# Refining a nanobody against a bacterial DnaJ domain

An arginine on one of the target's helices meets the starting nanobody's framework, CDR2 and CDR3 all at once. The target is a bacterial DnaJ domain-containing protein. All structures and binding effects here are computed, not measured, and may be mistaken.

Target: MEFEDLREALDVFSLTGKASLQEIKARHRALVKRHHPDAGGSENDRIREINAAYQILLAYCRDYRFSFSREEFLEQRPEERLRQQFAQDPIWGG

Starting nanobody: EVQLLESGGGLVQPGGSLRLSCAASGRTFDIDIRAWFRQAPGKERELVSEIDSGGRIYYADSVKGRFTISRDNSKNTLYLQMNSLKPEDTAVYYCNALTFFGITEEDYWGQGTLVTVSS

Numbering runs sequentially along each chain, without an antibody scheme. The arginine is the target's Arg34, which pairs with the nanobody's Glu50, hydrogen-bonds to its Asn96 and rests against its Phe37 and Leu98. Each trial mutates the running best nanobody, initially the starting design.

## CDR2 and the neighbouring CDR3

Trial 1 changes aspartate 52 to asparagine in CDR2, and predicted binding is stronger. The aspartate lay against the target's Asp11, whereas the asparagine hydrogen-bonds to that residue's backbone. Replacing a like charge with a neutral donor probably explains the gain. This becomes the running best.

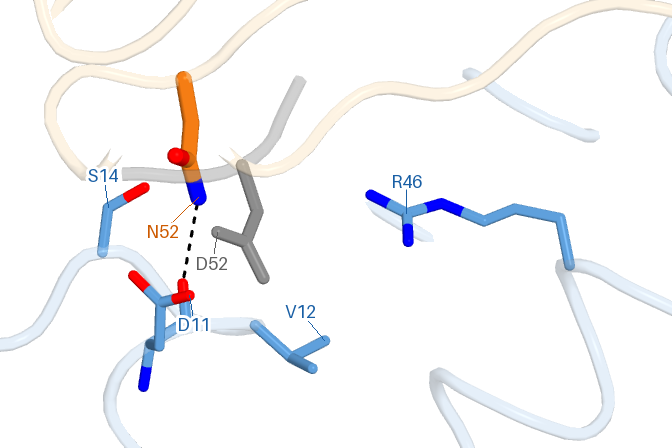
Aspartate 52 to asparagine near the target's Asp11 and Val12, with the old side chain gray, the new one orange and target residues blue. Only one of the repeated predictions is pictured each time, with dashes for its possible hydrogen bonds; the discussion ignores those that don't recur across predictions.

Trial 2 combines glutamate 50 to lysine with two CDR3 mutations, phenylalanine 100 to leucine and glycine 102 to leucine. Predicted binding is far weaker, and no reliable pose emerges. Glu50 had formed salt bridges with the target's Arg34 and Arg46, so a lysine there may be repelled, though no mutation is isolated. The variant is dropped.

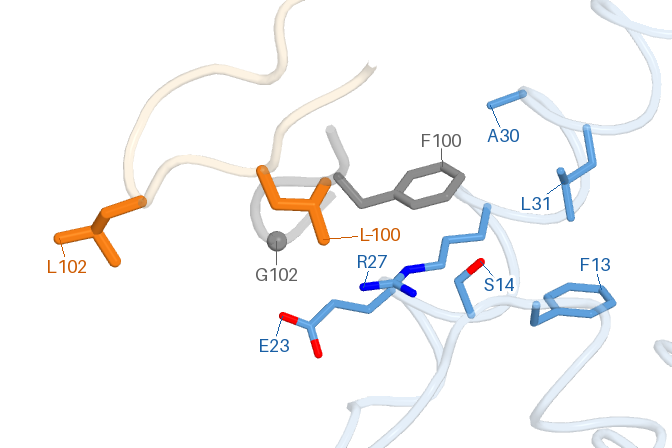
Phenylalanine 100 and glycine 102 to leucine, overlaid on the earlier pose near the target's Glu23, Arg27 and Leu31.

Trial 3 takes serine 53 to arginine, glycine 54 to alanine and arginine 56 to isoleucine, all in CDR2, and strengthens predicted binding. Position 56 gives up salt bridges with the target's Asp11 and Glu49 and nestles against Asp11 and Val12. Ala54 also settles against Asp11, while Arg53 only grazes the target's Thr16. Close packing may matter more than charge pairing here. All three mutations carry forward.

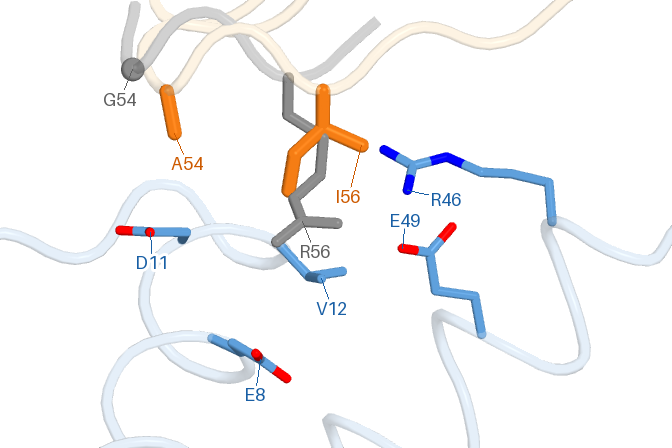
Arginine 56 to isoleucine and glycine 54 to alanine beside the target's Asp11, Val12 and Glu49.

Trial 4 changes isoleucine 56 to proline and, in CDR3, isoleucine 103 to threonine and aspartate 107 to asparagine. Predicted binding weakens, so the running best stays. Pro56 loses hold of the target's Asp11 and Val12, and Asn107 lacks the aspartate's salt bridge to Arg34. Thr103 still meets the target's Gln22 and Glu23. The lost packing at 56 is a plausible cause.

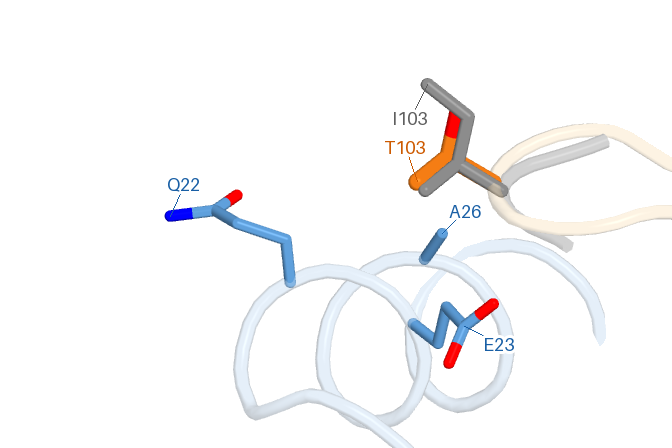
Isoleucine 103 to threonine beside the target's Gln22, Glu23 and Ala26.

## The face from Arg27 to Arg46

In trial 5, CDR3 receives leucine 98 to aspartate, phenylalanine 100 to leucine and glutamate 105 to isoleucine. Predicted binding falls sharply, with no dependable pose, and the variant is discarded. The original side chains covered the target's Arg34, Arg27, Leu31 and Ala30, so disrupting several neighbouring contacts may be too much.

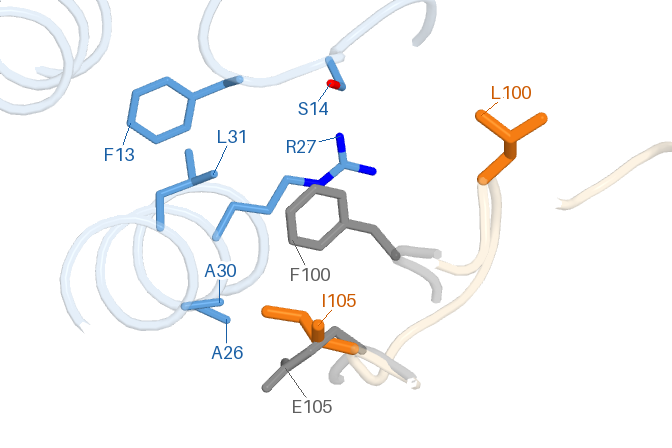
Phenylalanine 100 to leucine and glutamate 105 to isoleucine, overlaid on the earlier pose near the target's Arg27, Ala30 and Leu31.

Trial 6, tyrosine 58 to phenylalanine in CDR2, leaves predicted binding about the same. Either ring lies against the target's His35 and Arg46, suggesting that the hydroxyl contributes little. The running best keeps tyrosine.

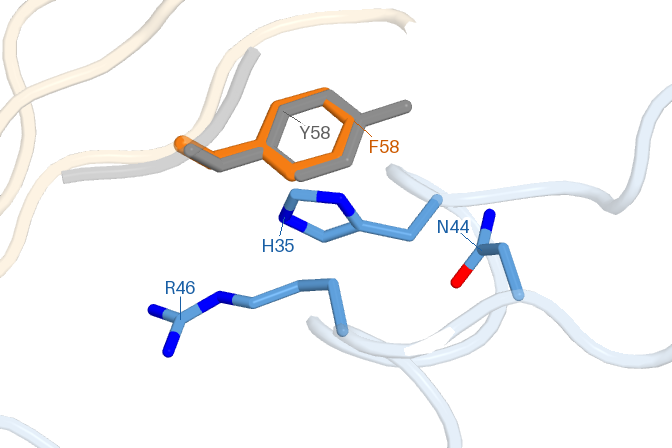
Tyrosine 58 to phenylalanine beside the target's His35 and Arg46.

Trial 7 changes phenylalanine 100 to tyrosine, with essentially no effect on predicted binding. The ring stays on the target's Arg27 and trades contact with Leu31 for Ser14, apparently an even exchange. Phenylalanine is retained.

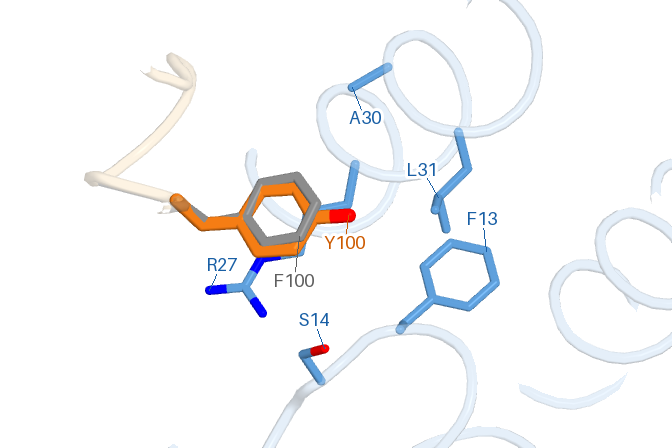
Phenylalanine 100 to tyrosine near the target's Ser14, Arg27 and Leu31.

Trial 8 joins isoleucine 33 to tyrosine in CDR1 with asparagine 96 to glutamine and phenylalanine 100 to glutamate. Predicted binding is much weaker, and the pose is uncertain. Ile33 and Asn96 had both touched the target's Arg34. The longer glutamine may misplace a hydrogen bond, and glutamate cannot offer a ring to the target's Arg27 and Leu31, but the causes cannot be separated. None is kept.

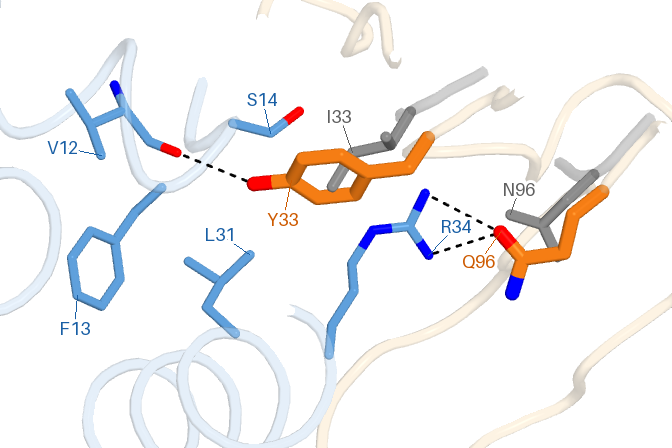
Isoleucine 33 to tyrosine and asparagine 96 to glutamine near the target's Phe13, Leu31 and Arg34.

Trial 9 makes arginine 53 to tyrosine, tyrosine 58 to phenylalanine and phenylalanine 100 to histidine. The result is far weaker predicted binding, and the variant is set aside. Tyr53 rests on the target's Thr16, Phe58 keeps its contacts, and His100 holds Arg27 but loses Leu31. Phe58 was neutral alone, which points toward the other mutations, although the contacts hardly explain so large a drop.

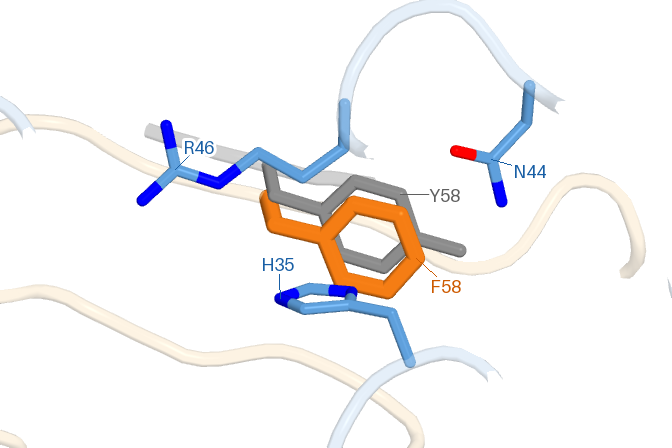
Tyrosine 58 to phenylalanine near the target's His35, Asn44 and Arg46.

## The Ser14 loop and the helix around Glu23

Trial 10 combines isoleucine 33 to tyrosine, glycine 102 to arginine and aspartate 107 to asparagine. Predicted binding is stronger, making this the running best. Where Ile33 touched the target's Arg34, Tyr33 packs against Phe13, Ser14 and Leu31 and hydrogen-bonds to Ser14 and the backbone of Val12 and Phe13. Arg102 adds a salt bridge with the target's Glu23, and the nanobody's Asp32 now engages Ser14 and Arg27. These gains appear to outweigh the Arg34 salt bridge lost at 107. Tyr33 also appeared in trial 8, a reminder that a combination's outcome says little about each member.

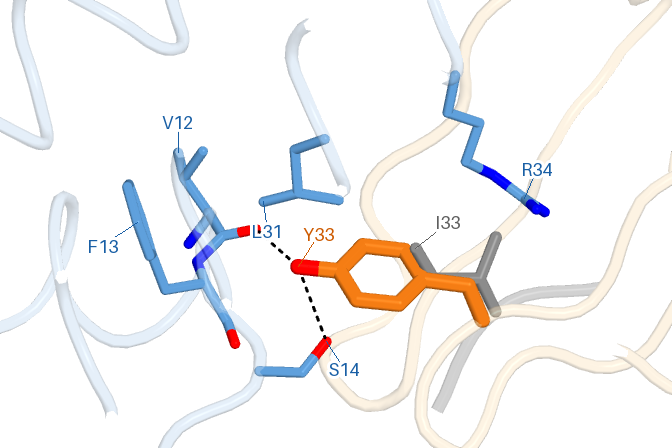
Isoleucine 33 to tyrosine among the target's Val12, Phe13, Ser14 and Leu31.

Trial 11 changes alanine 35 to proline in CDR1, arginine 102 to lysine and isoleucine 103 to leucine. Predicted binding drops steeply, and the mutations are dropped. Lys102 keeps the charge but loses the salt bridge to the target's Glu23, and Leu103 no longer reaches Ala26. Position 35 hardly contacts the target either way, but proline could distort the nanobody's backbone.

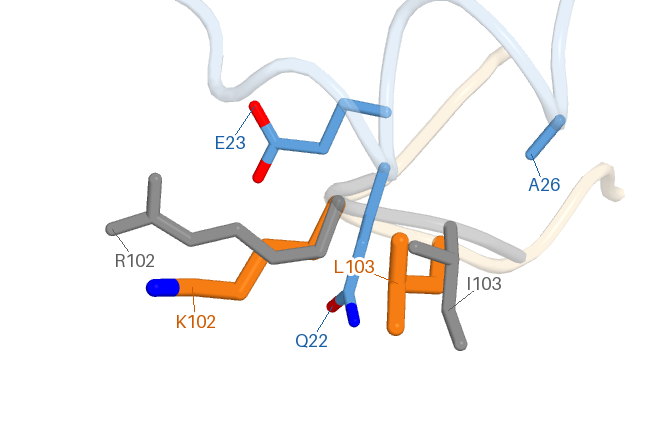
Isoleucine 103 to leucine and arginine 102 to lysine beside the target's Gln22, Glu23 and Ala26.

With aspartate 32 to leucine in CDR1, leucine 98 to serine and phenylalanine 100 to tyrosine, trial 12 gives much weaker predicted binding. Leu32 loses the salt bridge to the target's Arg27 and a backbone hydrogen bond with Ser14. Ser98 hydrogen-bonds to the target's Arg34 instead of packing against it, and the nanobody's Phe37 loses that arginine too. Tyr100 was tolerated earlier, so the other two are likelier causes. The running best stands.

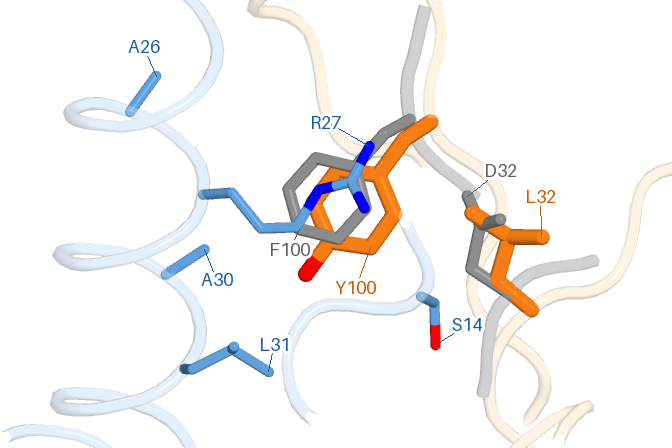
Phenylalanine 100 to tyrosine and aspartate 32 to leucine near the target's Ser14, Arg27 and Ala30.

## Asp11, Val12 and the surrounding contacts

Trial 13, isoleucine 56 to leucine, barely changes predicted binding. Both side chains cover the target's Asp11 and Val12, so the position of the branch seems unimportant. Isoleucine stays.

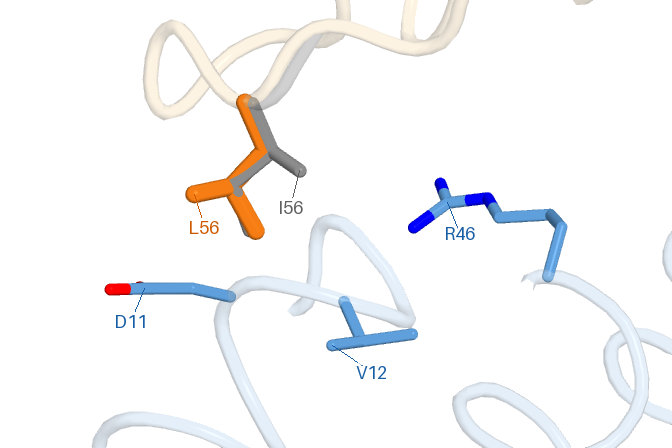
Isoleucine 56 to leucine beside the target's Asp11 and Val12.

Trial 14 makes isoleucine 56 to leucine, tyrosine 58 to glycine and isoleucine 103 to valine. Predicted binding is weaker, and the variant is not kept. Leu56 packs as before, but Gly58 loses the target's His35 and scarcely reaches Arg46, while Val103 falls short of Ala26. The nanobody's Asp32 and Tyr33 also lose polar contacts. Trimming side chains at 58 and 103 probably loosens the fit.

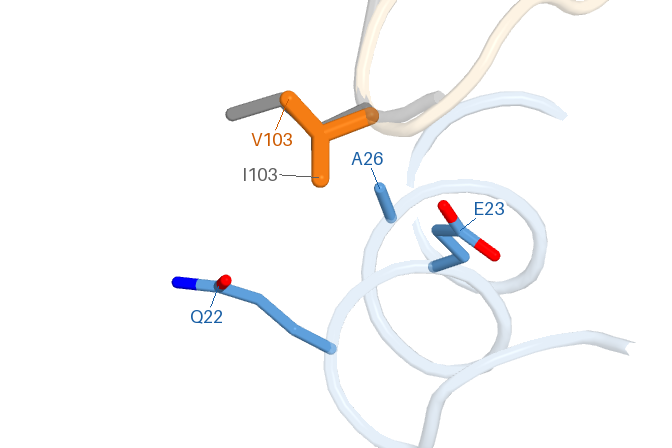
Isoleucine 103 to valine near the target's Gln22, Glu23 and Ala26.

Trial 15 changes aspartate 32 to proline, phenylalanine 100 to tryptophan and glutamate 105 to aspartate, and predicted binding declines. Trp100 adds contact with the target's Leu31, and Asp105 still meets Ala30. However, Pro32 cannot pair with the target's Arg27, and the nanobody's Tyr33 loses its hydrogen bond to Ser14. The added packing may not repay these losses. The running best is unchanged.

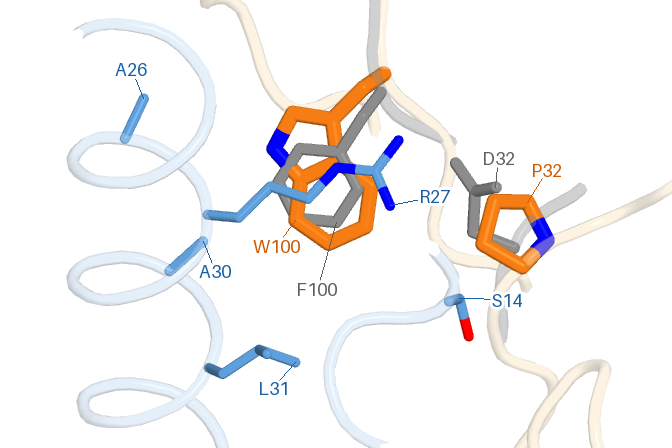
Phenylalanine 100 to tryptophan and aspartate 32 to proline near the target's Ser14, Arg27 and Leu31.

Trial 16 takes aspartate 32 to tyrosine, tyrosine 33 to isoleucine and arginine 102 to glycine. Predicted binding is far weaker, with no trustworthy pose. The mutations remove side chains that engaged the target's Ser14 loop, Arg27 and Glu23. Earlier designs docked with Ile33 and Gly102, so Tyr32, or the now uncompensated Asn107, may contribute.

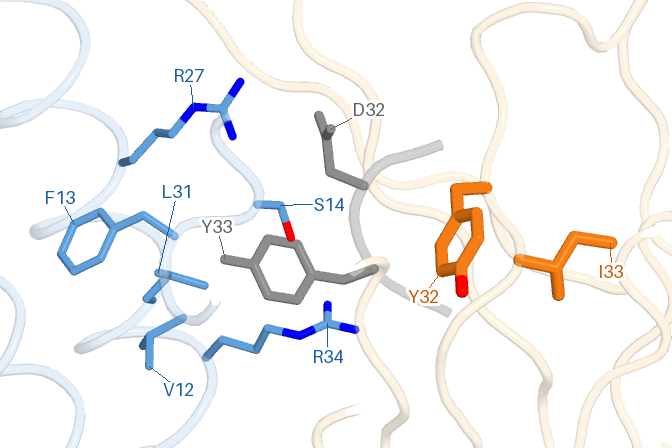
Tyrosine 33 to isoleucine and aspartate 32 to tyrosine near the target's Phe13, Ser14 and Arg27.

## What the target wants

The overall best is the design from trial 10, which also carries the mutations of trials 1 and 3. Its modelled interface is confident, and its predicted binding is far stronger than the starting design's.

Final nanobody: EVQLLESGGGLVQPGGSLRLSCAASGRTFDIDYRAWFRQAPGKERELVSEINRAGIIYYADSVKGRFTISRDNSKNTLYLQMNSLKPEDTAVYYCNALTFFRITEENYWGQGTLVTVSS

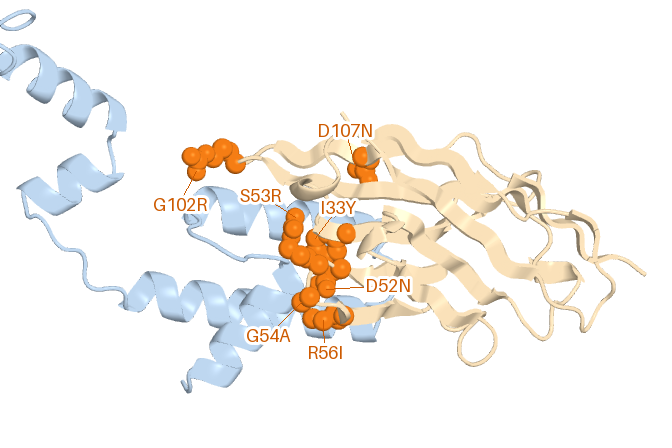
The final complex, with the target pale blue, the nanobody pale orange and side chains that differ from the start as orange spheres.

Around the target's Arg34, His35 and Arg46, the predictions favor keeping the nanobody's Glu50 and Asn96, nonpolar packing from Phe37 and Leu98, and an aromatic ring at 58. Beside the target's Asp11 and Val12, they favor a neutral hydrogen-bond donor at 52, alanine at 54 and isoleucine or leucine at 56. The target's Ser14 loop and Arg27 suit the nanobody's Tyr33 and Asp32, with phenylalanine or tyrosine at 100. Along the target's Gln22 to Ala26, Arg102 supplies a complementary charge and Ile103 the packing.

The predictions disfavor combinations that reverse the charge at 50, remove the acid at 32, put small polar residues at 98, strip the ring from 58 or 100, or introduce proline. Those warnings come from grouped mutations, so each is less certain than the single-mutation evidence for asparagine at 52.